Sequence edits in a nanobody designed against an Enterococcus phage head closure protein

The target was a phage head closure protein from Enterococcus, possibly a single domain of it.

Target sequence: MPLIKTSDLRERVSFVEKKTIKDDRGQPKTTEVEVATVWASIKEQMFKDKVATVGTVLEGTISFIIRYKQDFDINTNMKVKWNNETYEIVDYSKGVFGQDFTVISARLV

Starting nanobody, numbered sequentially rather than by an antibody scheme: QLQLVESGGGLVQAGGSMRLSCAASRNADFLVAGWHRQAPGKQRELVAKIDDDGTDYADSVKGRFTISRDNTKNTVYLQMNSLKVEDTAVYYCAALERSNYLLYWGQGTQVTVSS

In silico complex, binder last:
Amino acid sequence: MPLIKTSDLRERVSFVEKKTIKDDRGQPKTTEVEVATVWASIKEQMFKDKVATVGTVLEGTISFIIRYKQDFDINTNMKVKWNNETYEIVDYSKGVFGQDFTVISARLV
Amino acid sequence: QLQLVESGGGLVQAGGSMRLSCAASRNADFLVAGWHRQAPGKQRELVAKIDDDGTDYADSVKGRFTISRDNTKNTVYLQMNSLKVEDTAVYYCAALERSNYLLYWGQGTQVTVSS
């Protein structure tokens, strides 16, 4: 049984990354490309957590949980789009408790 | 910040038993908790986990190790029986808190099994 059930994954999030492509004139142009859109569960830090994480890499982050099996490989150069906001991935942990889910810590840009 | 504090490690003879404890520094509701180990020159491996649906174990420890938890003490346990020299490792506790999805790791406790 997966640790995170399908009923817990109620938010739709998109992963994007910057790519260099050529414009109409053959010049390099950086653009944002959607890598994937997946279901996620999202939790914000409560006030007590915000105090405890000050000065650490997790300060000001929120957590996204997605299923372990995905058609893409997450990396910290990607950004997460959710609720018309963009989040920079600070860290992620994949497979810590088996191959059930990935935890992604991200900060609003 | 929530801290996970491991205890109970040390030296034990092969065939012996040992119980590790992982205590949370405050009340916490964990979605999942588990034990990893890392032997010298080897990759860290998940040994056991416990969640609301039950327990799961690495094949190398099934039948010998038992993970359990006491929610009133915010503590996760690893009972290790029939210890072998190859169980020698630093054992780490990990837990994911349900309310914030923050992942915590302990600092590790050394278990040494001598023949």

All structures and binding effects described here were computed, and none was measured in the laboratory.

The first step, D53G in CDR2, was predicted to improve binding. Binder Asp53 had rested against target Met1, whereas glycine made no steady contact, and binder Leu31 gained packing against target Leu3. Removing a charge beside the target's nonpolar N-terminal side chains may have helped. This variant became the baseline, the best design so far, against which edits were compared.

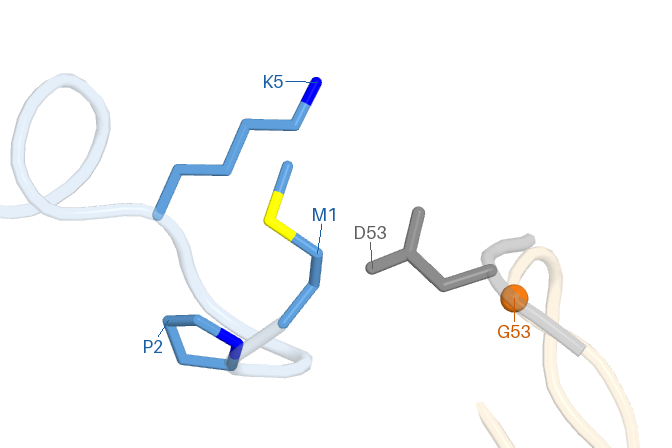
D53G is shown near target Met1, Pro2 and Lys5, with the old side chain in gray, the new residue in orange and the target in blue. The close-ups each come from a single predicted structure, whose polar contacts are dashed; some don't hold up in repeat predictions, and the text doesn't count them.

Y101V in CDR3 was predicted to destabilize the complex greatly. Binder Tyr101 had hydrogen-bonded to target Ser41, formed a backbone hydrogen bond to Ser63, and packed against both serines, Lys43 and Ile65. The variant could not be placed confidently on the target, and valine was probably too short to span this surface.

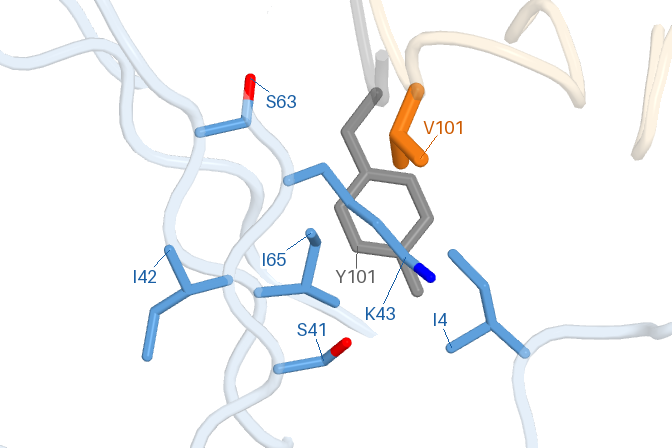
Y101V is shown with target Ile4, Ser41, Lys43, Ser63 and Ile65.

The predicted effect of L102K, also in CDR3, was strongly negative. Binder Leu102 had lain against target Asp49, but lysine hydrogen-bonded to target Thr61 instead of pairing with that acid. Binder Arg26 also ceased to lie near the like-charged target Lys48. Apparently neither change made up for losing the leucine.

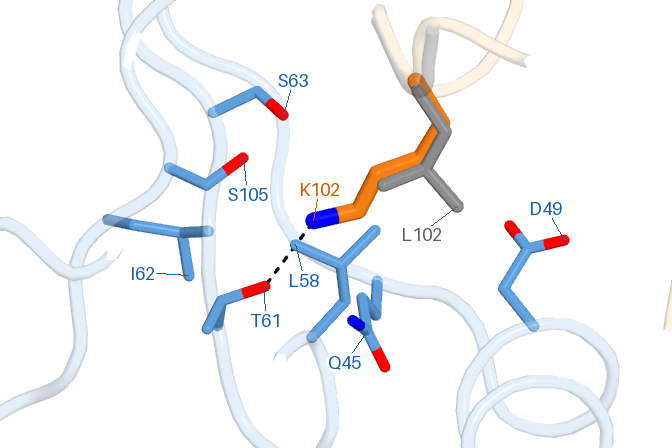
L102K is shown with target Gln45, Asp49, Leu58 and Thr61.

With L102Q, the nanobody was predicted to bind worse. Glutamine gave up the packing against target Asp49 and only grazed Gln45 and Ser63. Binder Asn100 and Tyr101 also lost packing against target Asp49 and Ser63, respectively, suggesting that leucine helped seat this stretch of CDR3.

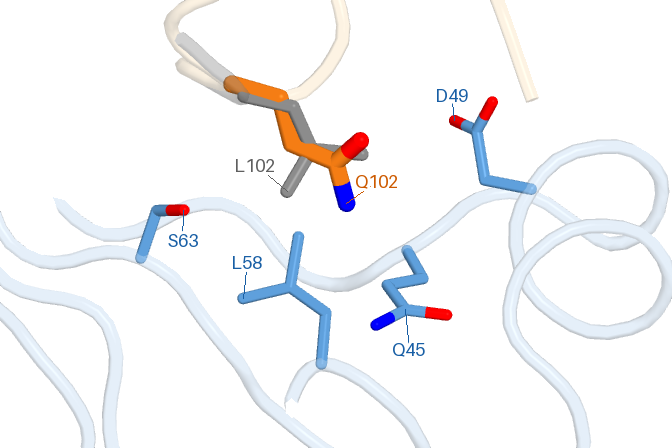
L102Q is shown with target Gln45, Asp49, Leu58 and Ser63.

L31A in CDR1 was predicted to impair binding. Leucine had packed against target Leu3, which alanine scarcely reached. Binder Tyr101 gained contact with target Ile4, but binder Leu96 lost its packing against target Phe101. The shorter side chain probably left nonpolar target surface less well covered.

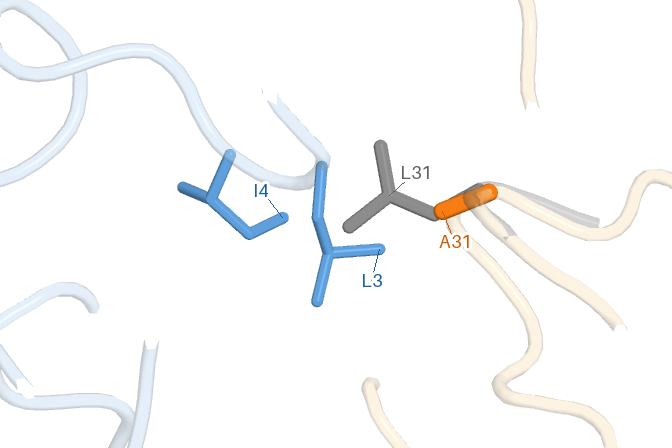
L31A is shown beside target Leu3 and Ile4.

The next step, A33M in CDR1, had a negative predicted effect. Methionine, like alanine, made only marginal contact with target Phe97, while binder Leu31 lost its packing against target Leu3. The extra bulk may have shifted the loop without adding useful contact.

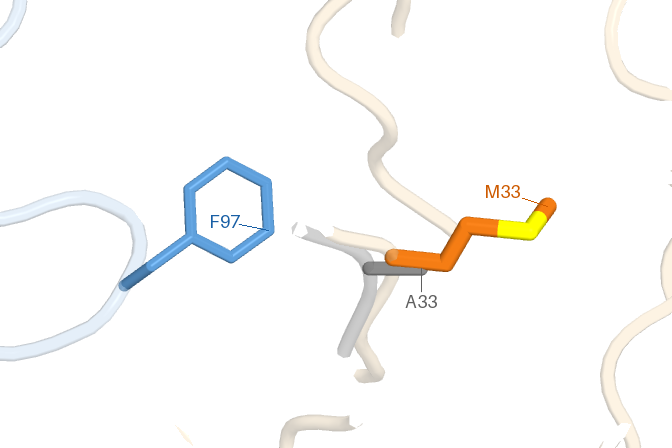
A33M is shown beside target Phe97.

D51I in CDR2 left predicted binding essentially unchanged and was not kept. Aspartate and isoleucine both packed against target Leu3. A hydrophobic side chain might seem the natural partner for leucine, but it brought no evident advantage here.

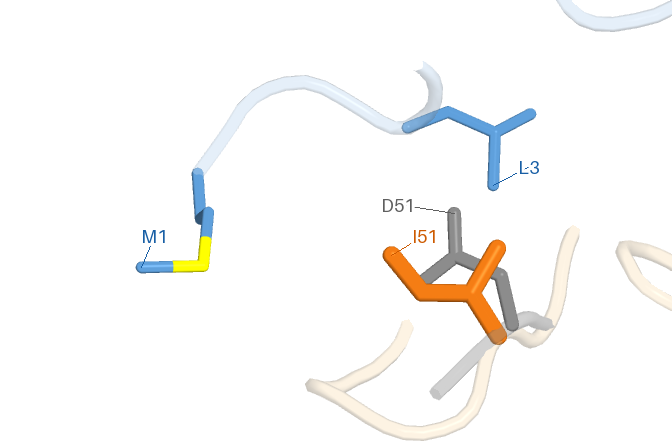
D51I is shown with target Met1 and Leu3.

L102T was predicted to impair binding severely. The leucine's contact with target Asp49 disappeared, threonine found no lasting partner, and binder Tyr101 lost its backbone hydrogen bond to target Ser63. Together with the lysine and glutamine results, this suggested that CDR3 needed nonpolar bulk at this position.

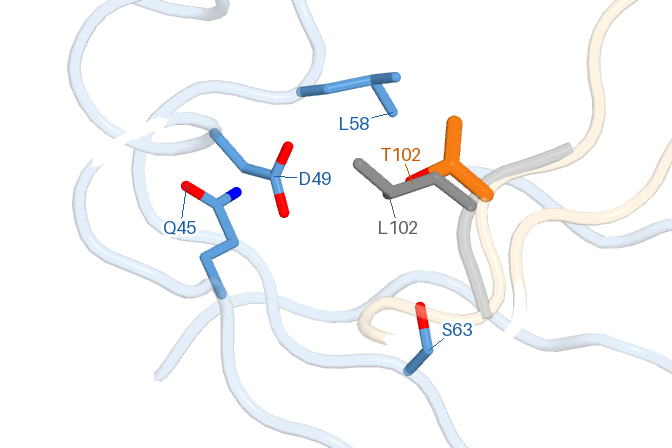
L102T is shown with target Gln45, Asp49, Leu58 and Ser63.

For L103Q in CDR3, the predicted effect was strongly negative. Binder Leu103 had packed against Val96 and Phe97 in a target loop, and no reliable arrangement of the complex emerged with glutamine. A polar amide was probably a poor match for these hydrophobic side chains, which cannot satisfy its hydrogen-bonding groups.

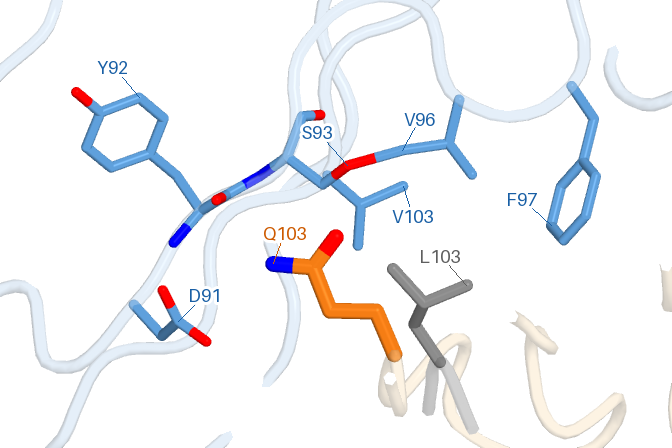
L103Q is shown with target Ser93, Val96, Phe97 and Val103.

R98E, a charge reversal in CDR3, was predicted to destabilize the complex substantially. Both arginine and glutamate only brushed target Lys43, so the opposite charges yielded no salt bridge. Binder Leu31 gained packing against target Ile4. These contacts did not explain the loss.

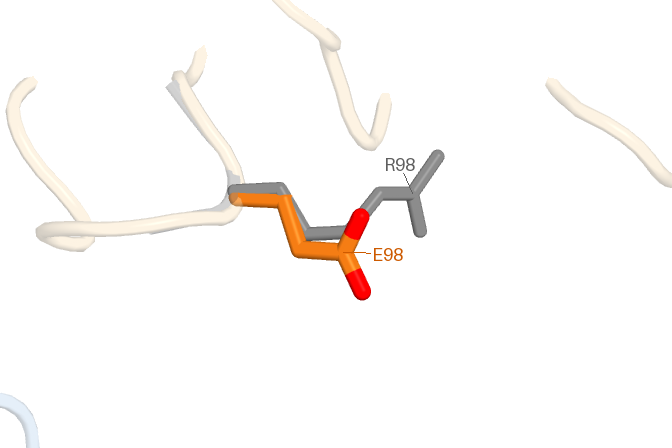
R98E is shown with no target residue near enough to be drawn.

The L31Q variant was predicted to bind much worse. Binder Leu31 had contacted target Leu3, whereas the variant's position on the target was uncertain. Considered alongside the alanine result, this pointed to a preference for a sizeable nonpolar side chain in this part of CDR1.

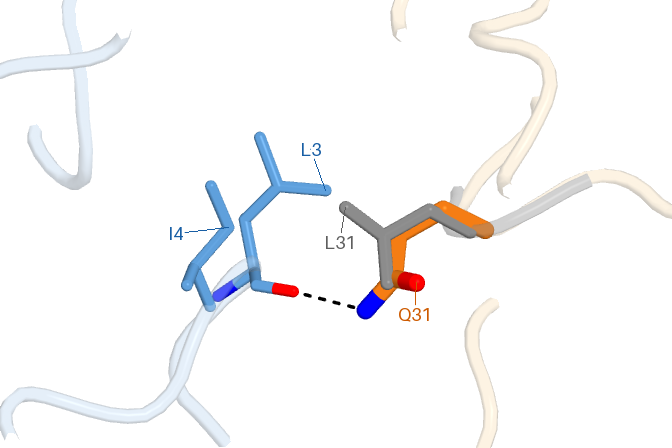
L31Q is shown beside target Leu3 and Ile4.

S99N in CDR3 was predicted to stabilize the complex. Serine had made glancing contact with target Lys43, Glu44 and Lys48, and asparagine retained this only with Lys43 and Glu44. Binder Leu31 lost its packing against target Leu3, so the contacts offered no clear reason for the gain. The edit joined D53G in the baseline.

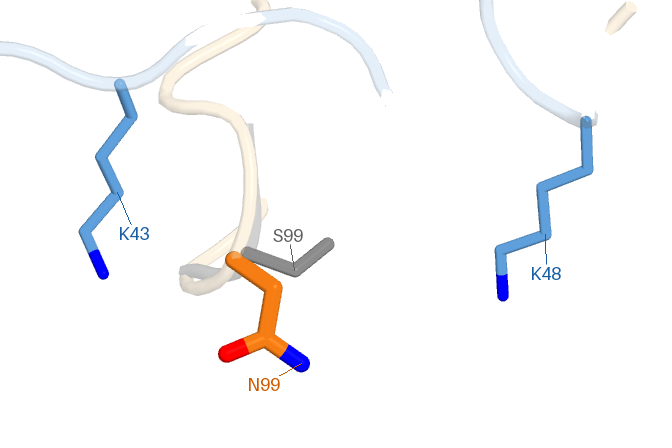
S99N is shown with target Lys43 and Lys48.

The predicted effect of R98Y was large and negative. Tyrosine packed against target Lys43, which binder Arg98 had hardly touched, so closer contact was not sufficient. Since glutamate had also fared poorly, arginine may have contributed through its charge or by shaping CDR3.

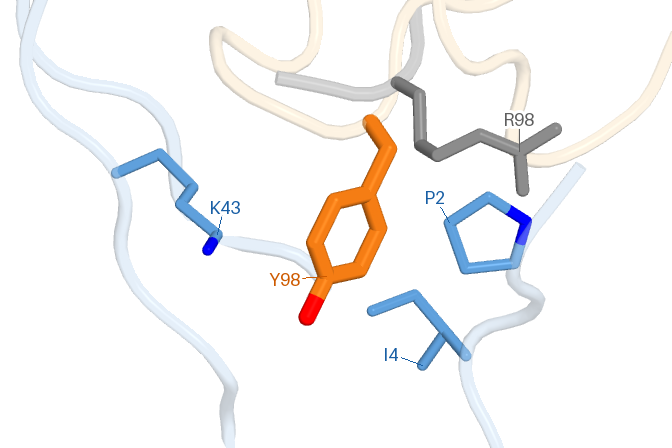
R98Y is shown with target Pro2, Ile4 and Lys43.

Y101L was predicted to impair binding greatly. In the baseline, binder Tyr101 lay across target Ile4, Ser41, Lys43, Ser63 and Ile65 and made hydrogen bonds to both serines. The leucine variant had no dependable binding geometry. As with valine, hydrophobicity alone seemed unable to replace the ring and hydroxyl on this partly polar surface.

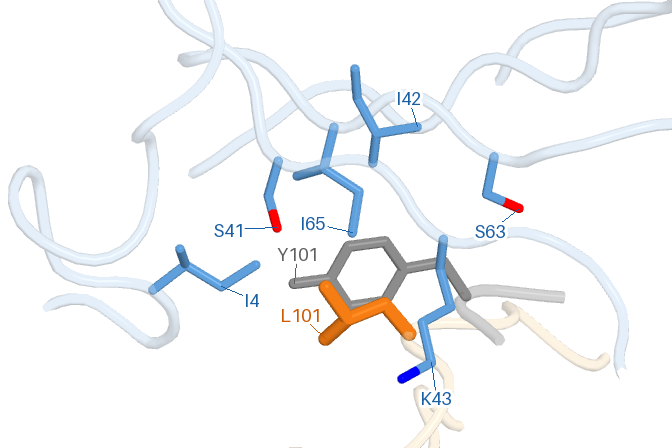
Y101L is shown with target Ile4, Ser41, Lys43, Ser63 and Ile65.

R98E was then repeated on the baseline containing S99N, and the variant was again predicted to bind much worse. Contact with target Lys43 remained marginal, and binder Arg26 gained a salt bridge to target Asp49. The penalty thus held in both backgrounds without an evident cause at the interface.

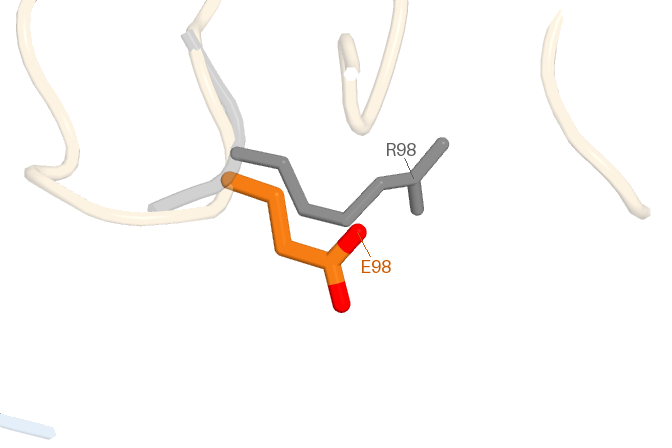
R98E is shown without target residues, none being within drawing range.

A95L in CDR3 had a strongly negative predicted effect. Leucine, like alanine, merely skimmed target Phe97, although binder Leu96 gained packing against that residue and binder Leu102 against target Asp49. These gains did not account for the outcome; the larger side chain may have crowded the base of the loop.

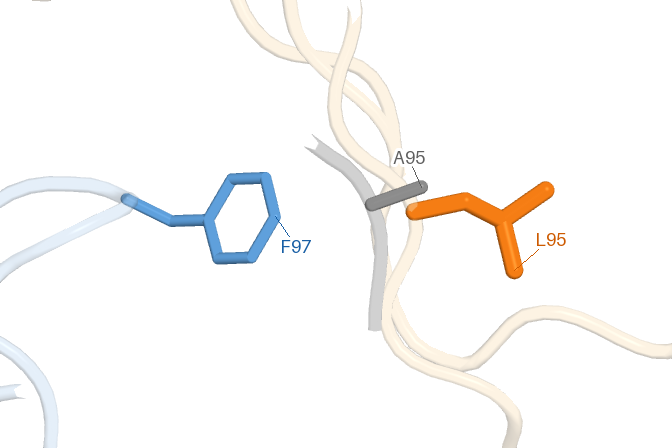
A95L is shown beside target Phe97.

G34W in CDR1 was predicted to destabilize the complex severely. Binder Gly34 had been in faint contact with target Phe97, and the variant could not be positioned with confidence. Tryptophan plausibly filled the space that the target's aromatic ring needed.

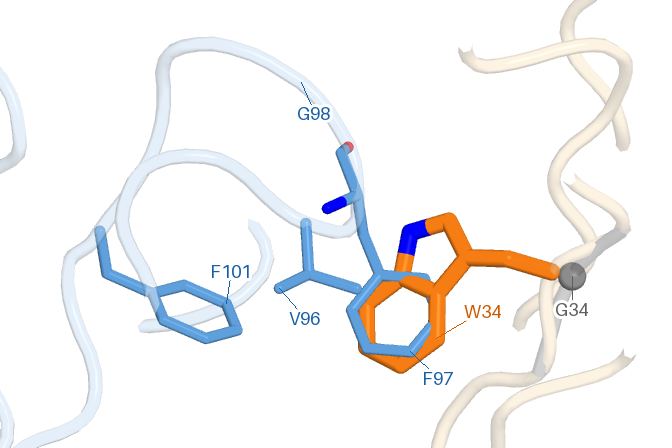
G34W is shown, with the variant laid onto the earlier design's pose, near target Val96, Phe97, Gly98 and Phe101.

With Y101Q, the nanobody was predicted to bind far worse. Glutamine hydrogen-bonded to the side chains and backbones of target Ser41 and Ser63 and still packed against Ser41, Lys43 and Ile65, but it lacked tyrosine's packing against Ile4 and Ser63. Binder Asn100 lost its backbone hydrogen bond to target Ser63. Meanwhile, binder Arg26 and Lys49 gained salt bridges to target Asp49 and Asp100, respectively, and binder Val32 gained contact with target Phe101. The added polar contacts apparently could not replace a broad aromatic ring, which valine and leucine also lacked.

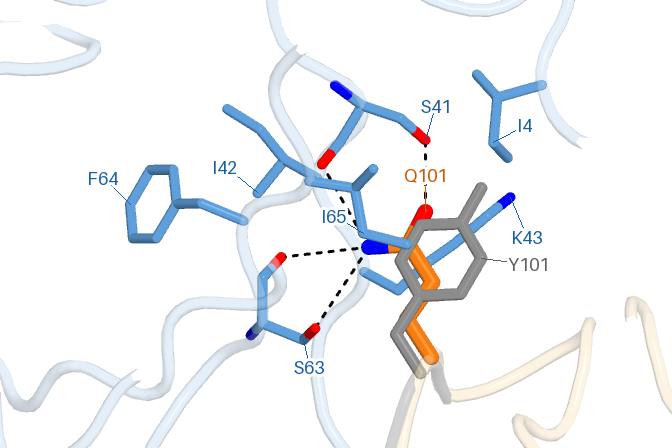
Y101Q is shown with target Ile4, Ser41, Lys43, Ser63 and Ile65.

V32S in CDR1 was predicted to impair binding sharply. Binder Val32 had packed against both Leu3 and Phe97 of the target, while the serine variant gave no trustworthy model of the complex. A small polar side chain was probably ill suited to bridging these hydrophobic residues.

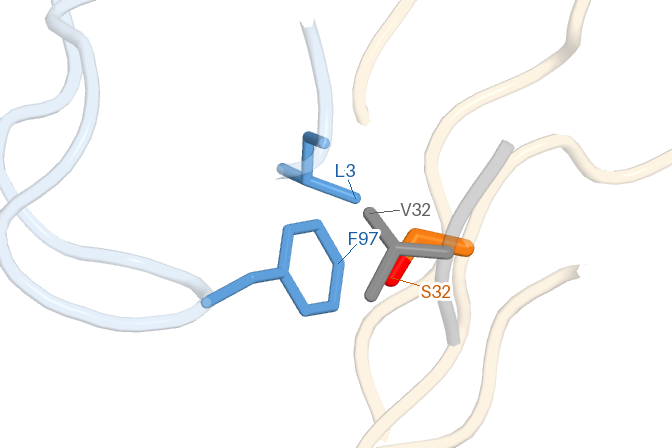
V32S is shown with target Leu3 and Phe97.

The best design overall carried D53G and S99N. It was predicted to bind much better than the starting nanobody, and its interface was modelled with confidence.

Final nanobody: QLQLVESGGGLVQAGGSMRLSCAASRNADFLVAGWHRQAPGKQRELVAKIDDGGTDYADSVKGRFTISRDNTKNTVYLQMNSLKVEDTAVYYCAALERNNYLLYWGQGTQVTVSS

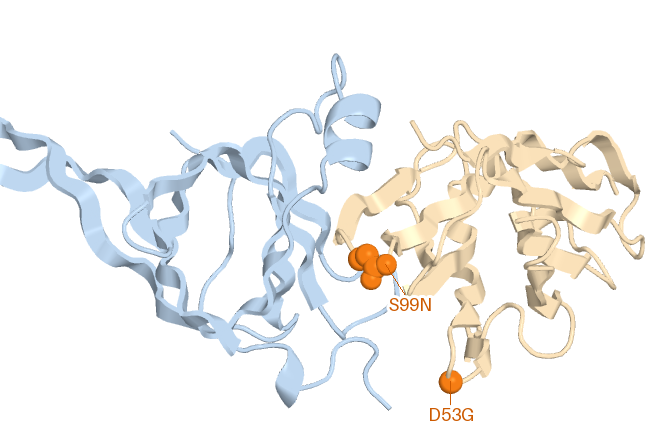
The whole final complex is shown with the target in pale blue, the binder in pale orange and the side chains that differ from the start as orange spheres.

Taken together, the predictions favored a binder that surrounded the target's Val96 and Phe97 with largely nonpolar side chains while leaving room for the phenyl ring. Binder Leu103 contacted both residues, and binder Val32 linked target Phe97 to Leu3; polar replacements at either binder position were strongly disfavored. Binder His36, Leu46, Lys49, Ala94 and Trp105 completed this site, with His36 and Lys49 hydrogen-bonding to the target backbone, and binder Leu96 covered target Phe101 and Val103, although none of these was varied. Small residues were preferred over the bulky ones tried at binder positions 33, 34 and 95.

Along the target strands bearing Ser41 and Ser63, the predictions favored tyrosine at binder position 101, combining aromatic packing with hydrogen bonding. It was flanked by Asn100, which hydrogen-bonded to target Asp49 and Ser63, and by Leu102, which lay against target Gln45 in the final model and outperformed every polar replacement. At the margins, the preferred binder residues were Leu31, Gly53, Arg98 and Asn99, despite little direct contact in the final complex. The predictions argued against making hydrophobic contacts polar, adding bulk beside target Phe97, replacing binder Arg98, or trading the ring of binder Tyr101 for extra hydrogen bonds.